# Minibinder mutations against methylated-DNA--protein-cysteine methyltransferase

Target sequence: MSSAFTIMPSPVGMLTLVARGNCLAAVLWEEERENRVRLGALHRDDQCPVLRETARQLGEYFDGKRQRFELALDFAGTEFQRQVWAALLAIPFGETRSYSDIARQLGNPRAVRAVGAANGRNPISIVAPCHRVIGASGSLTGFAGGLAAKQYLLALEGRQSLALDL

Starting binder: MARKFLDNDFKERFTLFFRVYQGRNYRDLKKAFKALKKAYKKYRKKIKKALKKHKDKKARRVLKLLLNAANAMYKKKKKKFKKAQ

All structures and binding effects here come from computation, not experiment.

## Step 1: F5Y+H54M+L63E

F5Y+H54M+L63E loosened the binder's predicted hold. Binder F5 had rested against target D63, G64, L156 and Q160, while H54 and L63 grazed the leucines of the target's tail. Placing a charge near those leucines may have hurt, but the variant could not be placed reliably, so the cause stayed open. The starting binder remained the working design.

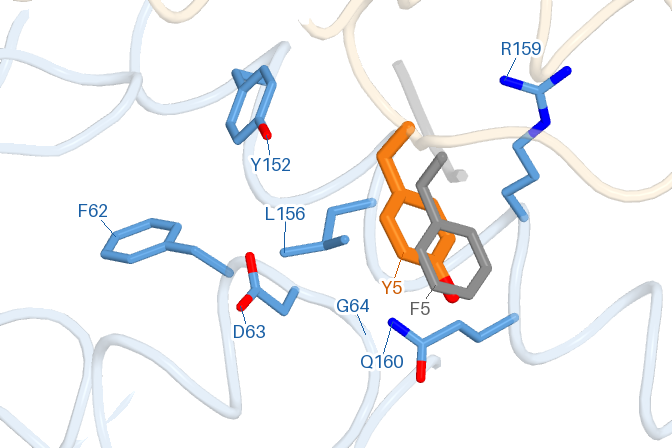
F5Y near target D63, G64, L156 and Q160, with the old side chain gray, the new one orange and target residues blue. Here and below, any dashes link polar atoms that lie close in one sampled model; the description keeps to bonds found in a majority of the models.

## Step 2: A72P

After A72P, the binder was predicted to bind much as before, and the mutation was dropped. Proline met target A148 just as alanine had. It can strain a helix, but here in helix 3 it showed no clear cost.

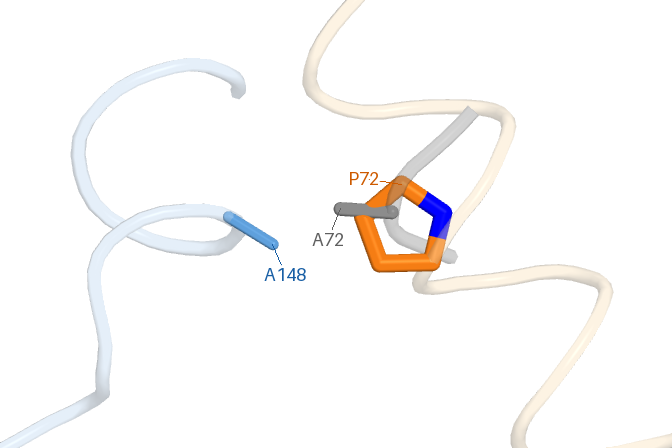
A72P beside target A148.

## Step 3: F18L+H54T+L65Y

Per the model, F18L+H54T+L65Y probably impaired recognition of the target, and it was discarded. Binder F18 had covered target M14 and E30, H54 had brushed L164, and L65 had lain against Q151, L154 and A155. With no dependable pose for the variant, the contacts could not show which mutation was responsible.

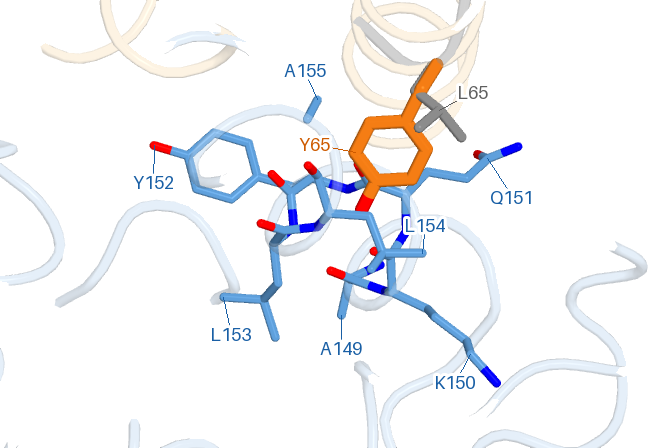
L65Y laid onto the earlier design's pose, near target Q151, L154 and A155.

## Step 4: K76E

The computed effect of K76E on binding was about null, and it was not kept. Binder K76 had only skimmed target E31, and the glutamate found no lasting partner, so there was probably little attraction to lose.

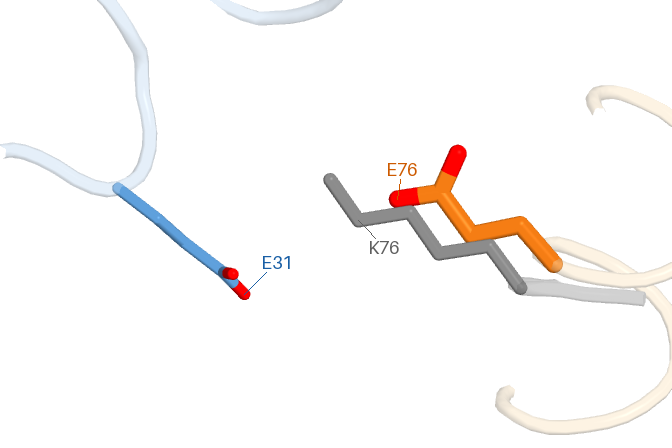
K76E beside target E31.

## Step 5: L6Q+F18W+V62T

L6Q+F18W+V62T roughly retained the working design's predicted affinity and was set aside. Binder W18 covered target M14 and E30 as phenylalanine had, so the larger ring reached nothing new. Binder T62, similar in shape to valine, kept its neighbors and added target A155. Q6 made no stable contact.

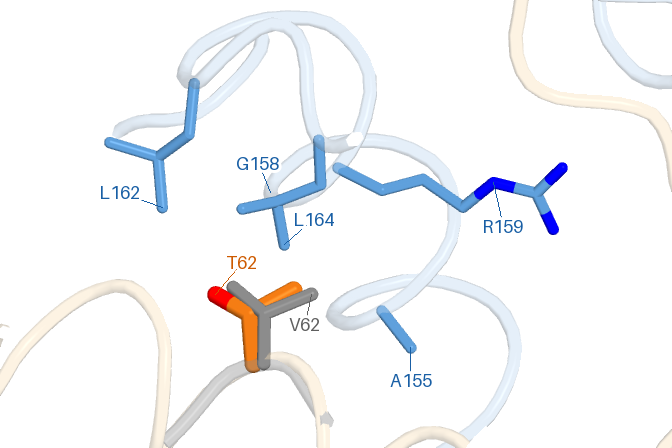
V62T among target A155, G158, R159, L162 and L164.

## Step 6: R3F+F5L+L6H+F14Y

Modelled affinity after R3F+F5L+L6H+F14Y stood about level with the working design, which stayed unchanged. Binder L5 gave up the phenylalanine's packing and merely grazed target F62 and D63. F3 and H6 had no steady partners, and Y14 brushed target P11 and G13. The ring at position 5 therefore seemed dispensable in this combination.

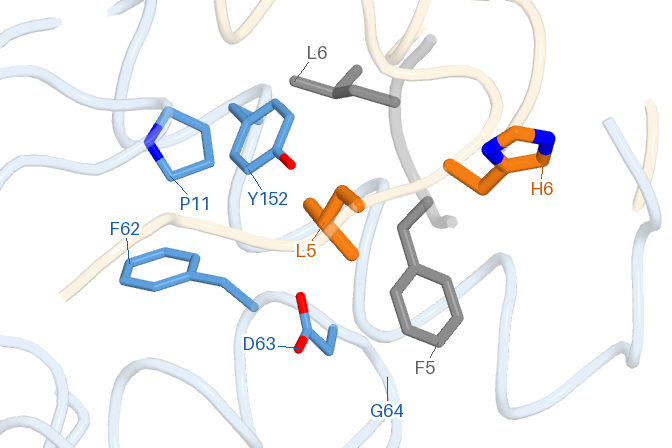
F5L+L6H near target P11, F62, D63 and G64, with the old binder laid onto the new pose.

## Step 7: R61Q

R61Q made the predicted hold neither clearly tighter nor looser, and it was left out. Binder R61's faint contact with target I134 and G138 disappeared. Elsewhere, binder R3 gained a salt bridge to target D165 while K11 lost its hydrogen bond to the target's F62 backbone, possibly an even trade.

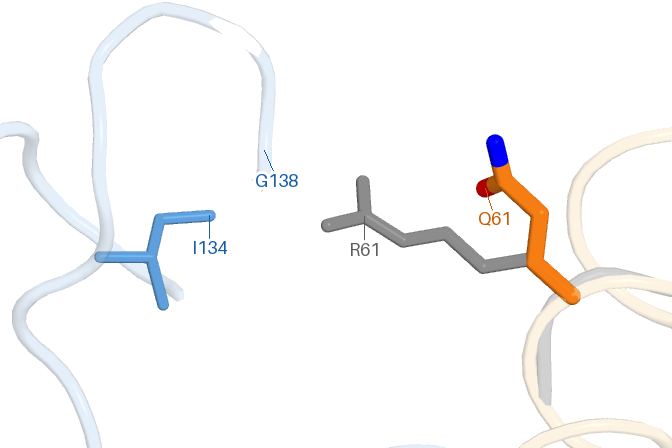
R61Q near target I134 and G138.

## Step 8: F18R+A59P+A69T

After F18R+A59P+A69T, the binder was expected to bind about as before, and none of the three was kept. Binder R18 let go of target M14 and E30, P59 only skimmed the target's tail, and T69 retained Y152 but not Q151. New packing of binder F5 and L66 against target A155 and R159, respectively, may have compensated.

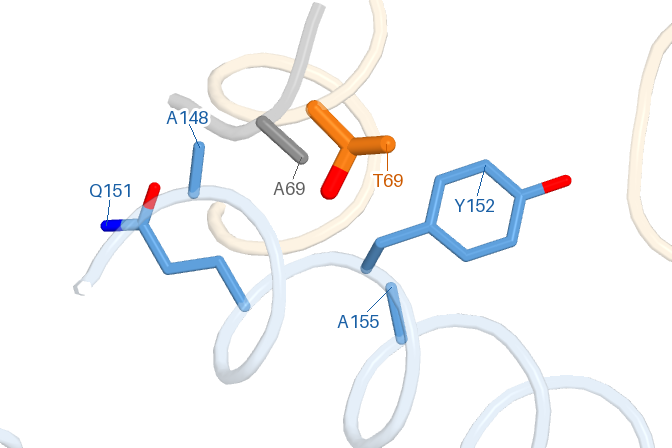
A69T among target A148, Q151, Y152 and A155.

## Step 9: K46R

Per the model, K46R probably enhanced recognition, and it entered the working design. The lysine, in binder helix 2, had hardly reached target L166, whereas arginine hydrogen-bonded to that residue's backbone. Arginine's longer reach and multiple donors plausibly explained the gain.

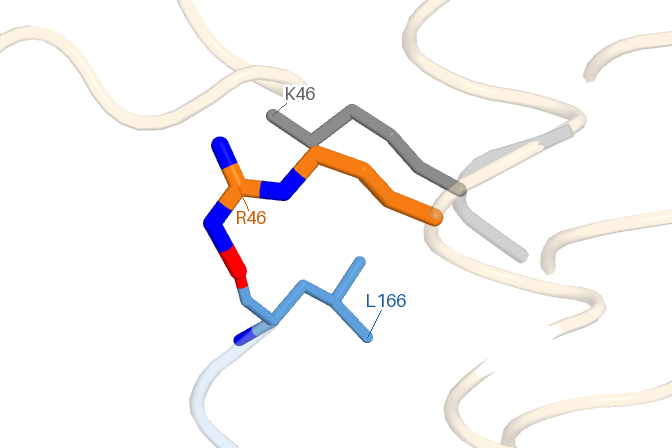
K46R beside target L166.

## Step 10: M1N+R3F+F14Y+L65Y

The computed effect of M1N+R3F+F14Y+L65Y on binding was favorable, and all four were carried forward. Binder Y65 kept leucine's contacts with target Q151, L154 and A155 and extended to L140. Binder F3 settled against target L166, while N1 only brushed D165 and Y14 eased away from P11.

The added nonpolar packing may have helped, although no mutation was isolated. L65Y had also been in the unfavorable set of step 3, with different companions and without R46.

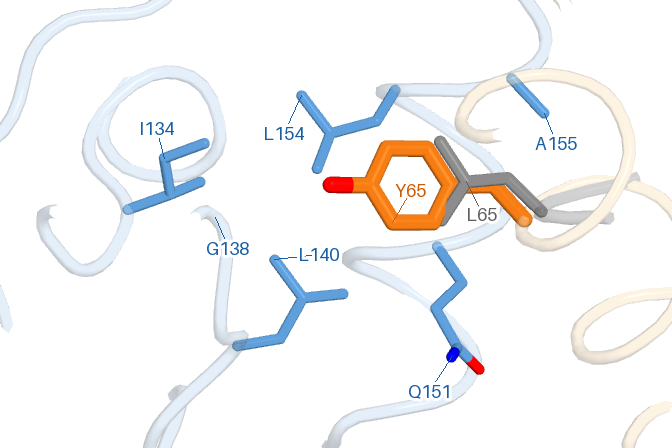
L65Y among target L140, Q151, L154 and A155.

## Step 11: Y43W+A59M+A72H

Predicted affinity diminished sharply with Y43W+A59M+A72H, and the set was rejected. Binder W43 still met target L166, H72 still met A148, and M59 added L162 to L164. Binder V62 lost target L164, while L63 gained L166. These modest changes did not explain so large a drop.

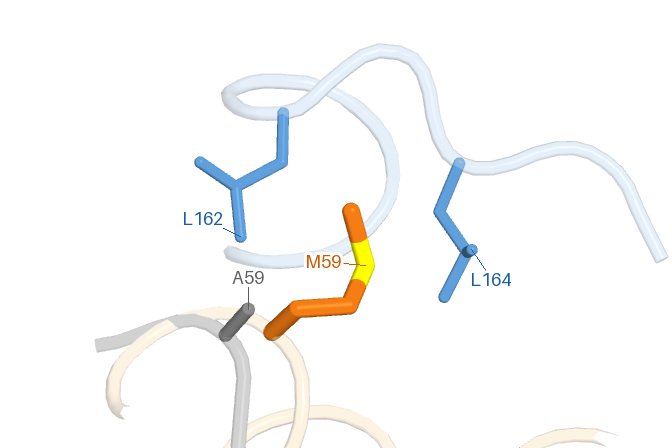
A59M beside target L162 and L164.

## Step 12: H54A+V62T+A72L+K79R

Modelled affinity after H54A+V62T+A72L+K79R stood above that of the working design, which this variant replaced. The binder shifted on the target. Its T62 hydrogen-bonded to the backbone of target G158, something valine's side chain cannot do, and L72 reached target L147 as well as A148. Binder N68 gained a hydrogen bond to target Q151, while A54 and R79 made little or no contact.

V62T had formed no such bond in step 5, so any benefit probably depended on the new pose.

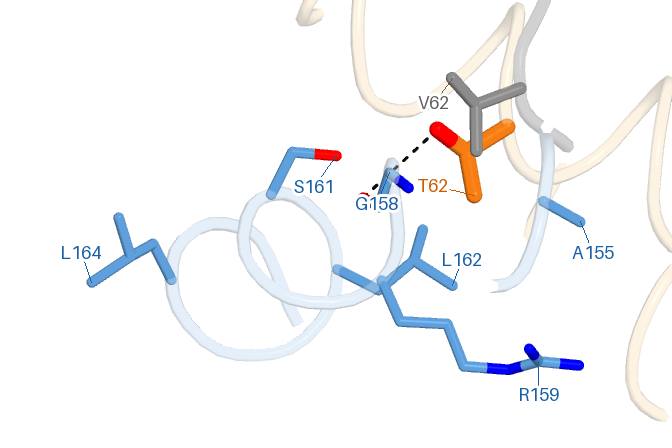
V62T near target A155, G158, R159 and L162.

## Step 13: A54H+Y65L+L72A+R79K

A54H+Y65L+L72A+R79K greatly loosened the predicted hold, and these four reversions were discarded. Binder L65 no longer reached target L140, and A72 no longer reached L147. The hydrogen bonds from binder T62 and N68 vanished too, although H54 gained packing against target L166. The larger side chains at 65 and 72 may have supported the seating of helix 3, but their shares could not be separated.

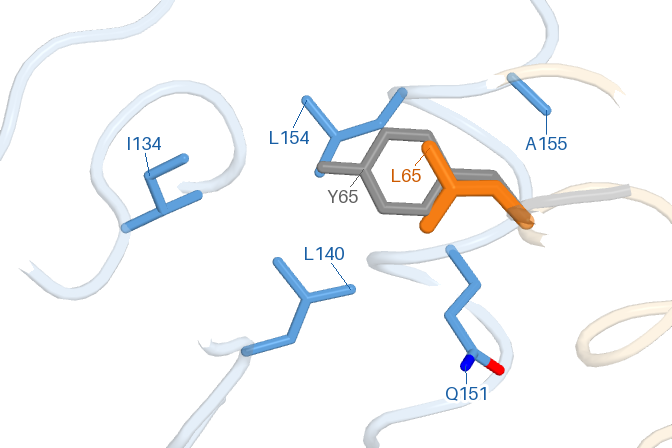
Y65L among target L140, Q151, L154 and A155.

## Step 14: F18L+V20A+Q22F

After F18L+V20A+Q22F, the binder was predicted to bind far more tightly, and this became the working design. In helix 1, Q22 had made no stable contact, but F22 took over target M14 and E30 from position 18. Binder L18 now lay against target P9, G13 and M14, and A20 stayed out of contact. Binder Y14 and T15 gained packing on target P11 and P9, and K11 regained its bond to the target's F62 backbone.

Moving the ring one helical turn apparently let more of the helix lie along this nonpolar patch. In step 3, F18L had come without a replacement ring.

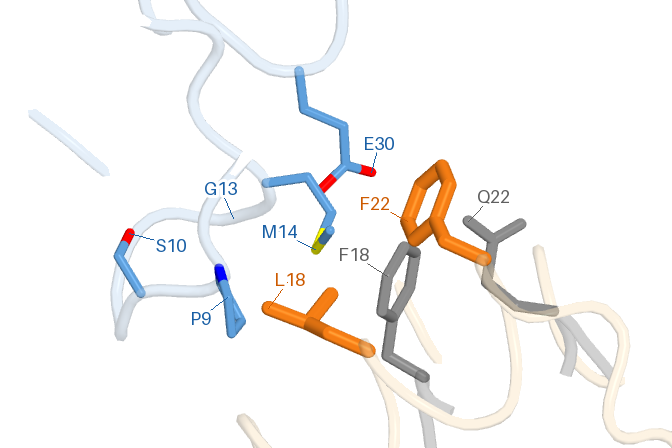
F18L+Q22F near target P9, S10, G13, M14 and E30.

## Step 15: F22L

Per the model, F22L probably impaired recognition severely, so F22 stayed. Leucine held target M14 but lost E30, and binder L18 came off target P9. This single mutation suggested that hydrophobicity alone was insufficient at 22, and that the ring's size and flat face mattered.

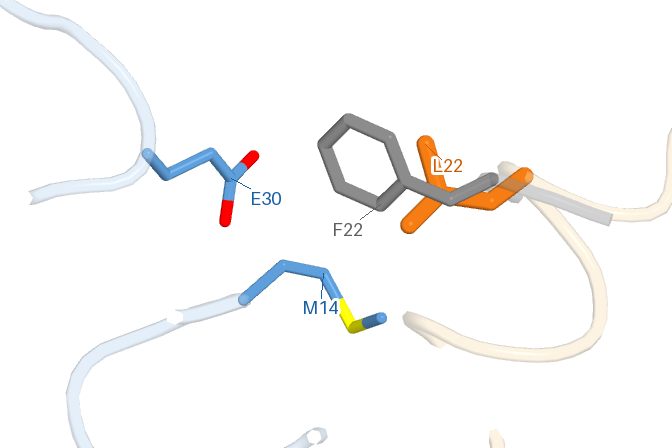
F22L beside target M14 and E30.

## Step 16: K11Y+L18I+L66M+A69S

The computed effect of K11Y+L18I+L66M+A69S on binding was strongly unfavorable, and the set was dropped. It altered both contact helices: binder K11 had bonded to target F62, L18 had covered P9, G13 and M14, L66 had met A155, and A69 had fitted against Q151 and Y152. No trustworthy pose emerged to show which change mattered.

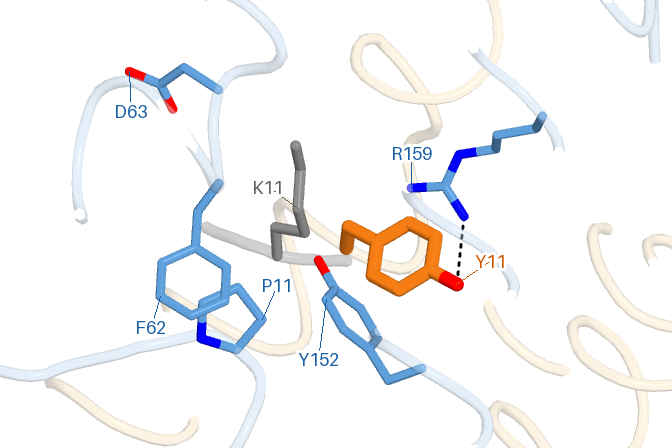
K11Y near target P11, F62, D63, Y152 and R159.

## Step 17: R61Q+A70T+K76E

Predicted affinity improved with R61Q+A70T+K76E, and all three joined the working design. Binder positions 61 and 70 had no steady target contact before or after, and K76E exchanged a salt bridge with target E31 for a light touch on A148. The contacts did not explain the gain. R61Q and K76E had each been neutral alone, but on the starting binder, so A70T could not be singled out.

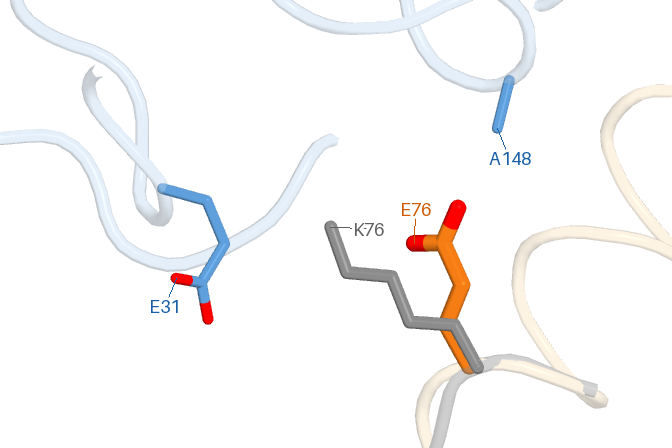
K76E near target E31 and A148.

## Step 18: L6F+L36A+K42A

Modelled affinity after L6F+L36A+K42A stood far below that of the working design, which was retained. Binder F6 gained packing against target L156 and R159, but L18 lost target P9 and K77 lost its salt bridge to target E30. Positions 36 and 42, in helix 2, had no lasting target contact either way. Trimming them may have disturbed the binder's fold, or the new ring may have displaced helix 1.

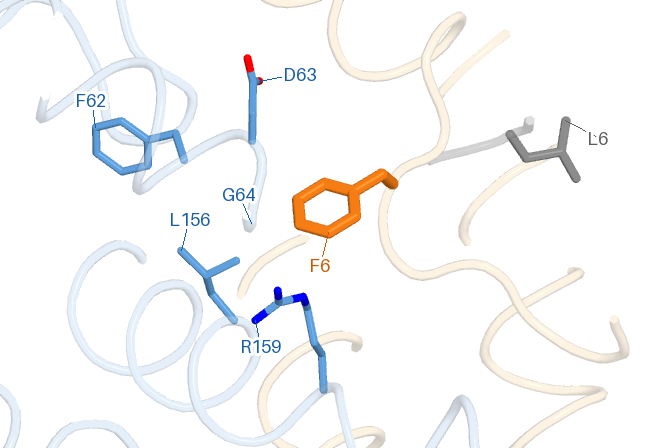
L6F near target F62, L156 and R159, with the old binder laid onto the new pose.

## Final design

The best design came from step 17 and was predicted to bind far better than the start, with a confidently modelled interface. It carried the mutations of steps 9, 10, 12, 14 and 17.

Final binder: NAFKFLDNDFKERYTLFLRAYFGRNYRDLKKAFKALKKAYKKYRKRIKKALKKAKDKKARQTLKYLLNATNLMYKEKKRKFKKAQ

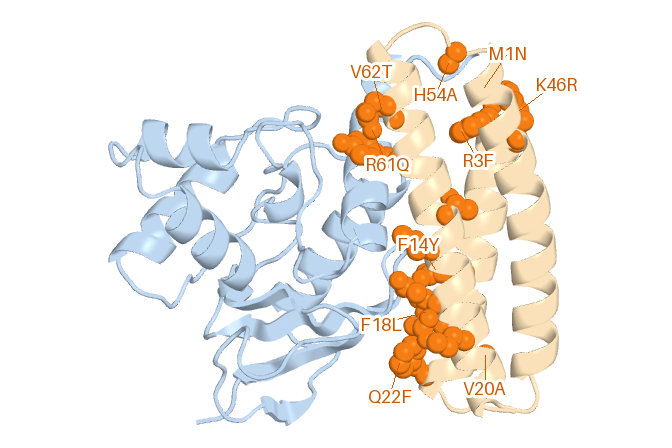
The final complex, with the target pale blue, the binder pale orange and side chains that differ from the start as orange spheres.

## What the target wants from a binder

The predictions favored two helices with mostly nonpolar contact faces. On helix 1, the clearest preference was an aromatic ring at 22 over target M14 and E30. It was accompanied by leucine at 18 against target P9, G13 and M14, and lysine at 11 bonding to the target's F62 backbone.

On helix 3, the favored combination placed tyrosine at 65 across target L140, Q151, L154 and A155, threonine at 62 near G158, and leucine at 72 on A148. Binder L66, a small A69 and M73 completed the packing around target A155 and Y152, and N68 bonded to Q151. At the edges, binder D7 paired with target R159, and K77 and K80 with the E30/E31 patch. Arginine at 46 helped when introduced, though its bond was not among the final contacts.

The predictions argued against leucine at 22 and, from grouped mutations only, against shrinking 65 and 72 together, enlarging 43, 59 and 72 together, changing 11, 18, 66 and 69 at once, or pairing L6F with a trimmed helix 2.